Biochemist: The target is a carrier domain-containing protein from Pseudomonas.

Target sequence: MEDTVLKLIEEAMEAGEGTLSKEQSLDWDSIAVLTFMSLANERLDKNLSANRLNACKSVDDVIGLVTES

Starting nanobody, numbered sequentially: QVQLVESGGGLVQAGGSLRLSCAASGFTFPLVSMRWYRQAPGKEREWVAAIIVIGGRTYYADSVKGRFTISRDNAKNTVYLQMNSLKPEDTAVYYCNVLSLDEDGILQSYWGQGTQVTVSA

Structural biologist: Every structure and effect here comes from a computer's assessment of the modelled interface, not from measurement.

Biochemist: The first variant is L99→M in the nanobody's CDR3, where leucine rests against the target's S38 and N41. What happens?

Structural biologist: Predicted affinity decreases sharply, and no reliable pose emerges. Methionine is also hydrophobic, so its longer, unbranched shape may be what fits poorly against this helix.

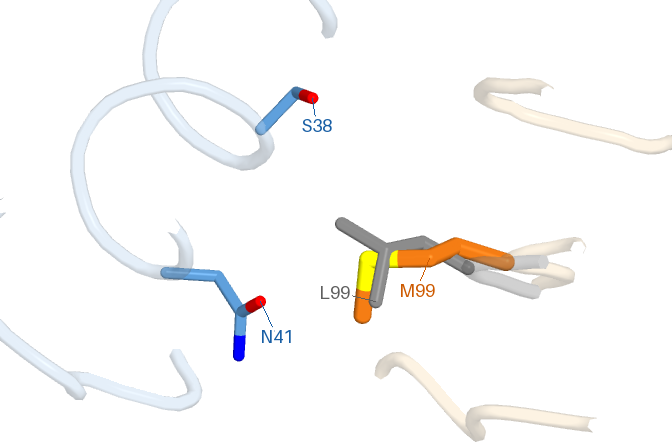
L99→M beside target S38 and N41, with the old side chain gray, the new one orange and target residues blue, as in all close-ups. Throughout, dashed lines are the polar contacts of just the one model drawn; the description keeps to bonds found in a majority of the models.

Biochemist: What about L101→Y in the same loop? That leucine lies against target A50.

Structural biologist: This variant is predicted to bind far more weakly. Its placement is too uncertain to read contacts from, but tyrosine's polar hydroxyl could be awkward on a nonpolar patch.

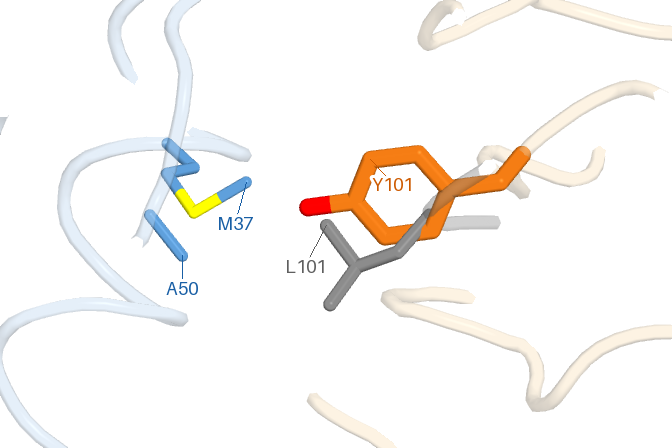
L101→Y with target M37 and A50.

Biochemist: Back at the leucine on target S38 and N41, how does L99→T fare?

Structural biologist: Computed binding is about unchanged. Threonine only grazes those residues. The nanobody's R35 gains hydrogen bonds to target S38 and its I106 meets target N47, while its R35 and Y37 lose their bonds to target E42 and its Y59 leaves target L39. The gains and losses may cancel, and we keep the starting sequence.

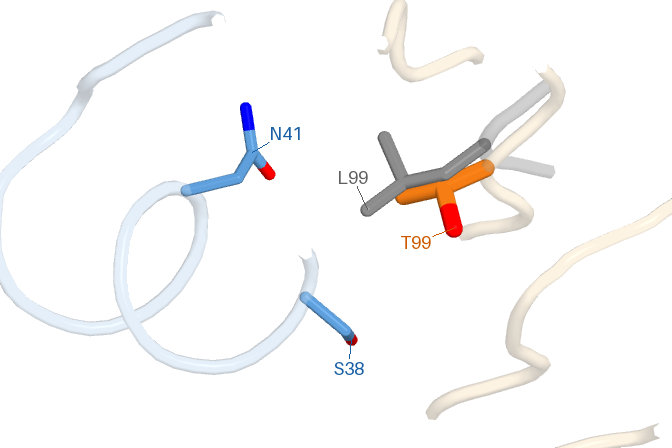
L99→T with target S38 and N41.

Biochemist: Next is D104→T in CDR3, where aspartate brushes target S49 and N51.

Structural biologist: Predicted affinity holds level. Threonine makes the same faint contacts, suggesting that the negative charge matters little here. The swap is not kept.

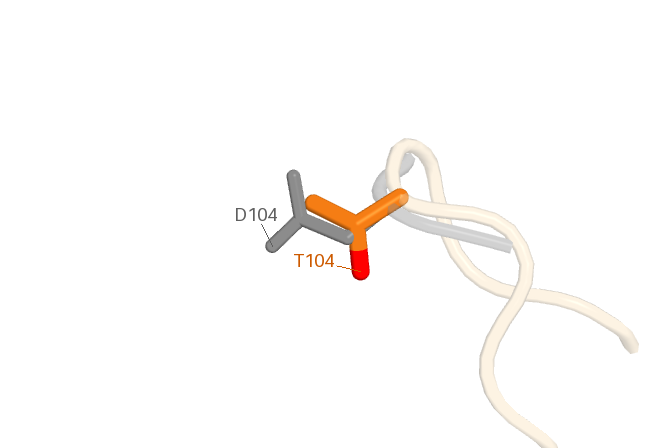
D104→T, with no target residue near enough to draw.

Biochemist: In CDR2, tyrosine sits against target T35 and L39. What does Y59→W do?

Structural biologist: Predicted affinity increases. Tryptophan preserves that packing and adds a hydrogen bond to target E11. Its larger ring probably covers the helical surface while bringing its NH within reach of the glutamate. This becomes the parent sequence.

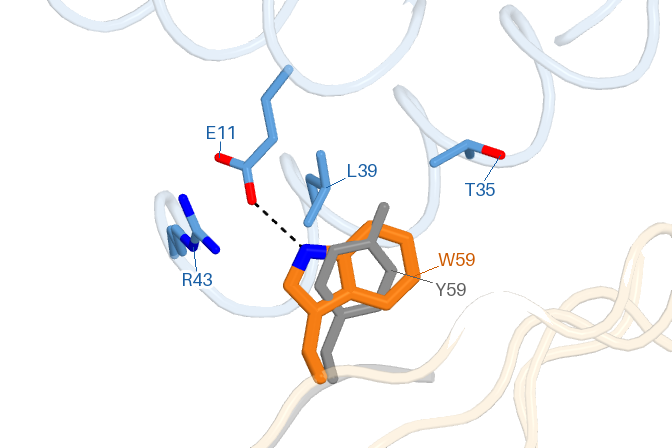
Y59→W with target E11, T35, L39 and R43.

Biochemist: Now take L101→V + D104→T. In this parent sequence, the leucine just skims target L34 and M37, and the aspartate skims S49 and N51.

Structural biologist: Computed binding goes down. Valine retains only a faint touch on target M37 and threonine behaves like aspartate, though the nanobody's L107 picks up target N41. Since D104→T alone was neutral in the earlier parent sequence, I suspect valine is too short for this hydrophobic patch.

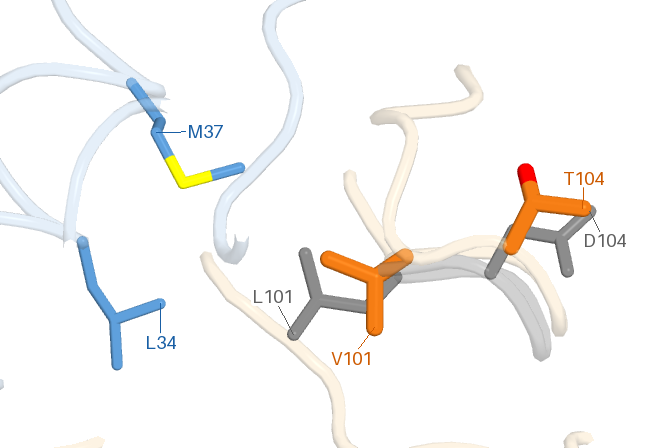
L101→V + D104→T with target L34 and M37.

Biochemist: And R57→S in CDR2? Arginine hydrogen-bonds to the backbone of target E11 and A12 and lies along E14.

Structural biologist: There is a large drop in predicted affinity. Serine hydrogen-bonds to target E14, but the backbone bonds disappear. Across the interface, the nanobody's L107 loses its packing on target N47 and its backbone bond to L48. Arginine's reach and positive charge likely anchor the nanobody at this acidic stretch.

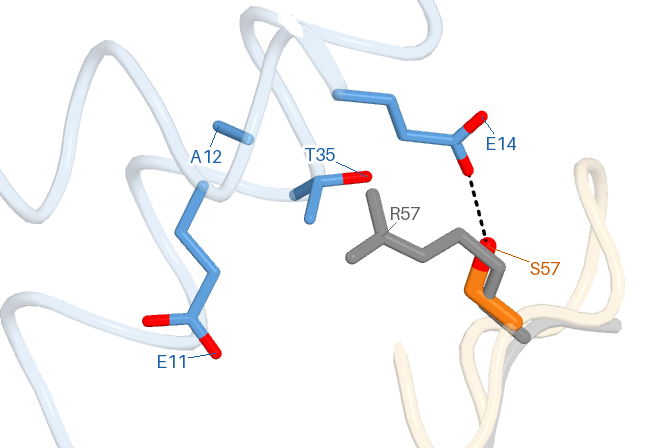
R57→S with target E11, A12, E14 and T35.

Biochemist: Consider I52→S + G105→S. The CDR2 isoleucine contacts target T35, and the CDR3 glycine makes a backbone-to-backbone hydrogen bond with target A50.

Structural biologist: The pair is predicted to bind more weakly. S105 keeps the backbone bond, but S52 has no stable contact, and the nanobody's S33 loses its bond to target S38. Its L101 and L107 gain packing on target L34 and N41, respectively. Losing isoleucine's bulk could hurt, as could losing glycine's flexibility; this variant cannot separate them.

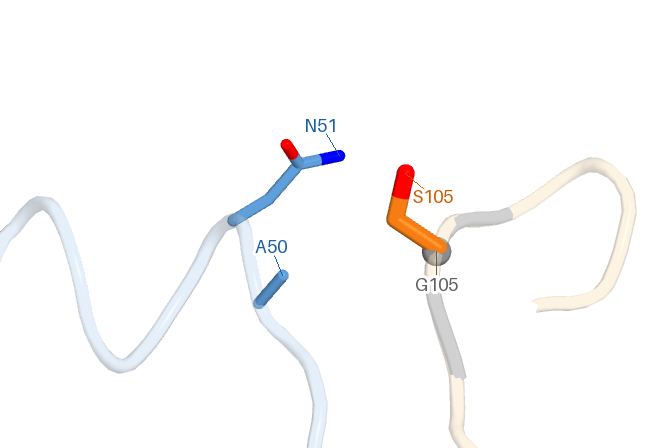
G105→S with target A50 and N51.

Biochemist: What does D104→F make of aspartate's light contact with target S49 and N51?

Structural biologist: Computed binding hardly moves. The ring merely brushes target N51, so this position probably lies too far out to offer it a packing surface. The parent sequence stays.

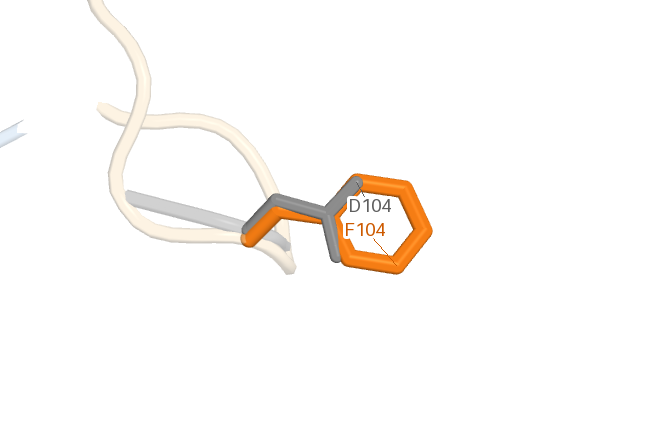
D104→F, with no target residue close enough to show.

Biochemist: How about G105→V, at the glycine whose backbone bonds to target A50?

Structural biologist: Predicted affinity decreases. Valine keeps that bond and even adds packing against target A50 and N51, so the contacts don't explain the loss. The loop may need a backbone shape that comes most easily to glycine.

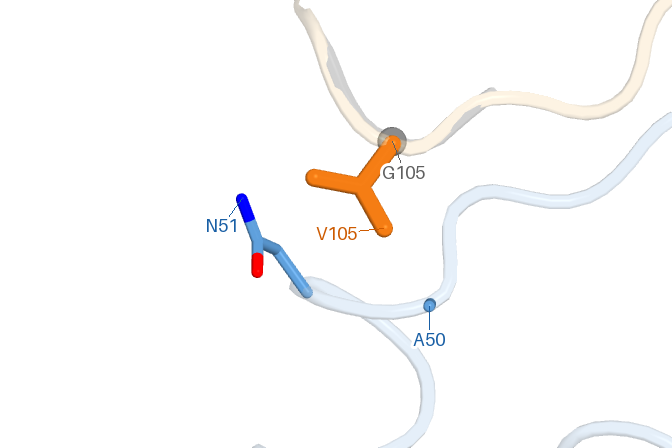
G105→V with target A50 and N51.

Biochemist: Then comes I54→A + L107→V. The CDR2 isoleucine leans on target I31. The CDR3 leucine contacts target M37 and N47, with a backbone bond to L48.

Structural biologist: This variant is predicted to bind more tightly. Alanine hardly reaches target I31, while valine retains the leucine's contacts. Smaller side chains might let the loops settle better, but the contacts give no clear explanation, and neither swap can take the credit alone. Both enter the parent sequence.

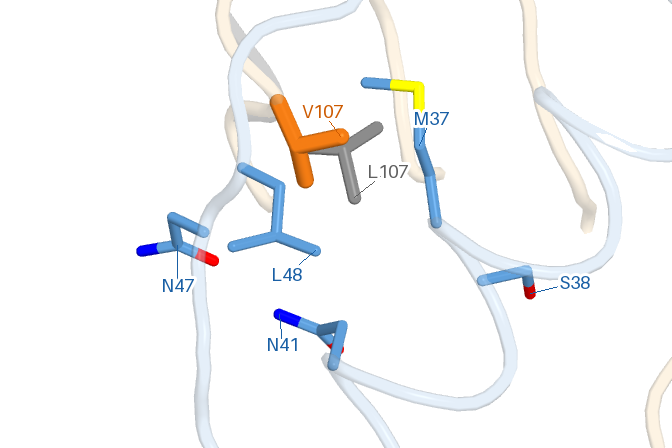
L107→V with target M37, S38, N41, N47 and L48.

Biochemist: Next door in CDR3, isoleucine rests on target S49. What follows from I106→T?

Structural biologist: Predicted affinity stays much the same. Threonine packs against target N47 instead, apparently an even trade along this polar loop. The isoleucine remains.

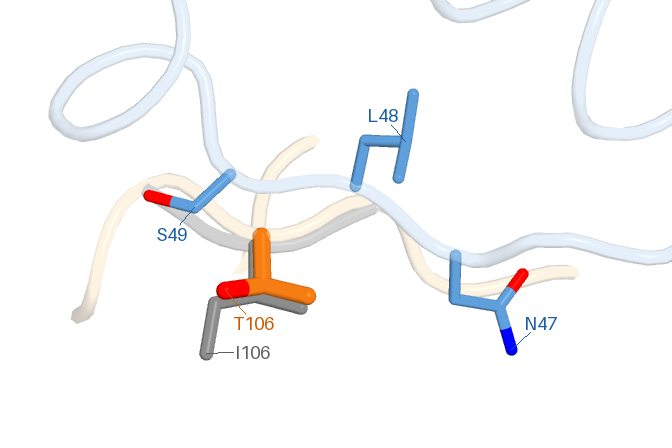
I106→T with target N47, L48 and S49.

Biochemist: Now L99→D + G105→S, changing the leucine on target S38 and N41 and the glycine bonded to target A50.

Structural biologist: Computed binding goes down steeply. Aspartate contacts target N41 but not S38, serine keeps the backbone bond, and the nanobody's V107 comes away from target M37. Burying a negative charge may be costly, though replacing glycine could contribute too.

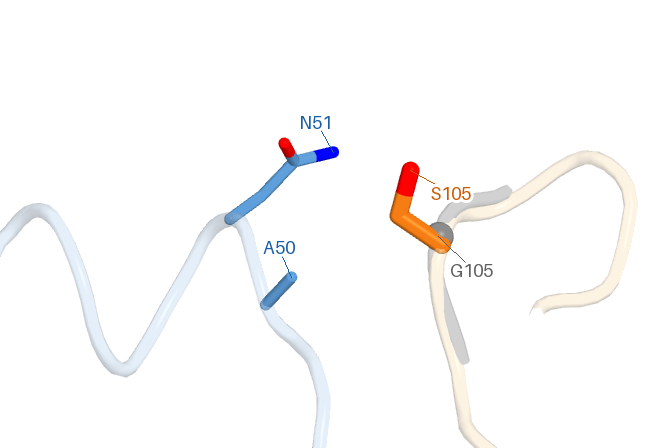
The G105→S swap with target A50 and N51.

Biochemist: Over in CDR1, arginine hydrogen-bonds to target N41. How does R35→Y compare?

Structural biologist: It is predicted to bind much more weakly, with no dependable pose. A rigid, neutral ring probably cannot stand in for a flexible, positively charged hydrogen-bond donor near target N41 and the acidic E42.

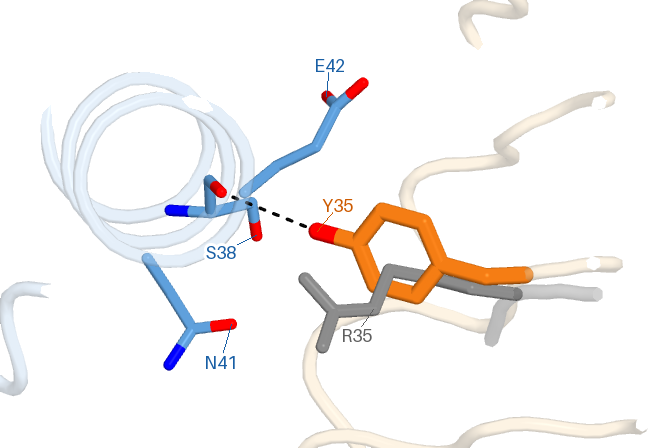
R35→Y with target S38, N41 and E42.

Biochemist: What about L101→F? The leucine currently makes only glancing contact with target L34, M37 and A50.

Structural biologist: Computed binding goes up. Phenylalanine packs properly against those residues. Hydrogen bonds also appear from the nanobody's R35 to the target's S38 backbone, from framework W47 to target E42, and from CDR3 Q108 to target N47. The ring seems to fill a hydrophobic patch that valine and leucine underfill. Tyrosine's poor showing may reflect its hydroxyl, although that was in a different parent sequence. F101 is carried forward.

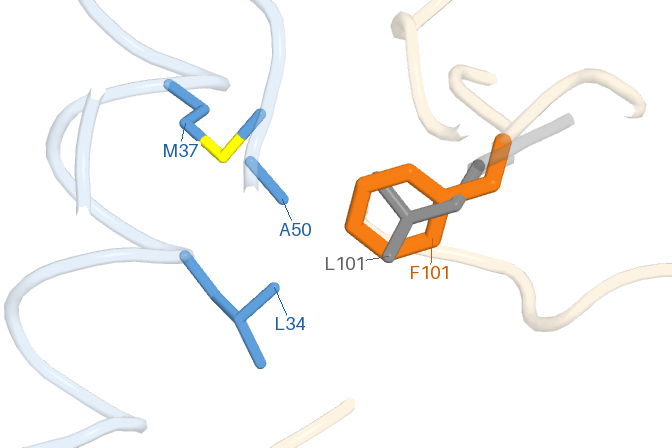
L101→F with target L34, M37 and A50.

Biochemist: Take R35→K + I52→T. Arginine now bonds to target N41 and the S38 backbone, and isoleucine sits on target T35.

Structural biologist: Predicted affinity decreases greatly, and the complex has no trustworthy arrangement. Lysine keeps the charge but lacks arginine's broad hydrogen-bonding head, while threonine offers less hydrophobic surface than isoleucine. Either or both could be responsible.

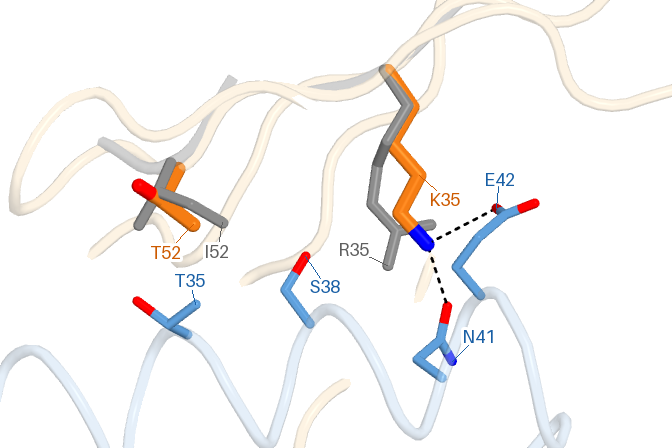
R35→K + I52→T with target T35, S38, N41 and E42.

Biochemist: And V32→T in CDR1, where valine nestles against target L34?

Structural biologist: Computed binding falls a long way. Threonine scarcely meets that leucine, and the nanobody's R35 loses its bond to the target's S38 backbone. The two side chains have nearly the same shape, so the likely problem is a hydroxyl where a methyl faced a hydrophobic neighbour.

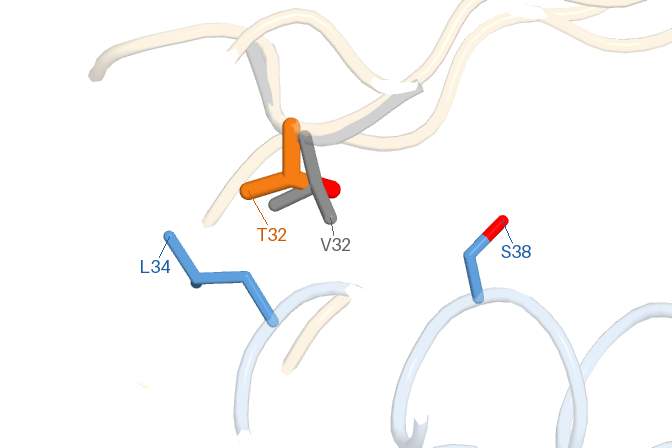
V32→T with target L34 and S38.

Biochemist: What does L99→H do in place of leucine's packing on target S38 and N41?

Structural biologist: The variant is predicted to bind far more weakly, and its pose is unresolved. The polar ring may be too bulky for a site that accommodates leucine or the smaller threonine.

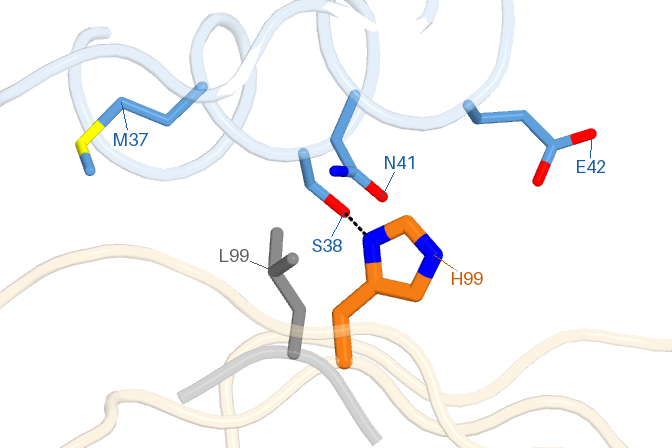
L99→H with target M37, S38, N41 and E42.

Biochemist: Which sequence comes out best overall?

Structural biologist: The one carrying I54→A + Y59→W + L101→F + L107→V. Its predicted affinity is far higher than the starting nanobody's, and its interface is modelled with confidence.

Final sequence: QVQLVESGGGLVQAGGSLRLSCAASGFTFPLVSMRWYRQAPGKEREWVAAIIVAGGRTWYADSVKGRFTISRDNAKNTVYLQMNSLKPEDTAVYYCNVLSFDEDGIVQSYWGQGTQVTVSA

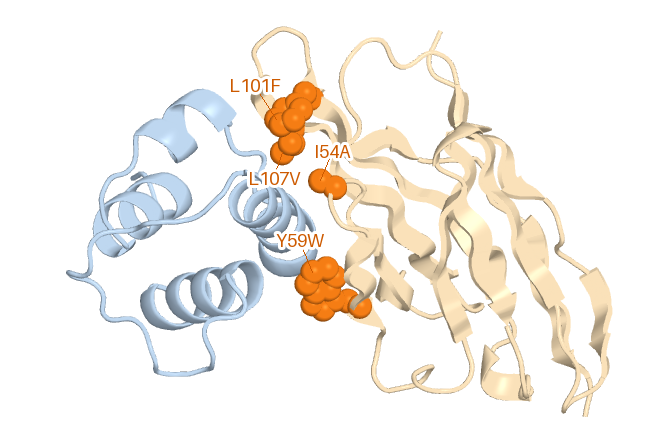
The whole final complex, with the target pale blue, the nanobody pale orange and side chains that differ from the start as orange spheres.

Biochemist: So what does this target want from a binder?

Structural biologist: The predictions favor nonpolar packing along the target helix spanning L34 to L39. On the nanobody, that means V32 against target L34, F101 across target L34, M37 and A50, and probably I52 against target T35. The binder's L99 fits against target S38 and N41, where threonine is the only tolerated replacement among those tried.

They also favor long or large hydrogen-bond donors. The binder's R35 reaches target S38 and N41, its R57 engages the E11 backbone and E14, and its W59 bonds to E11 while covering T35 and L39. Binder S33, W47 and Q108 add bonds to target S38, E42 and N47, respectively.

In CDR3, G105 and V107 pair with the backbone of target A50 and L48, and glycine appears preferred at 105. The smaller A54 and V107 are favored as a pair, while binder positions 104 and 106 look permissive. The predictions argue against replacing either arginine, adding a hydroxyl at 32 or 101, shrinking 101, or putting methionine, histidine or probably aspartate at 99.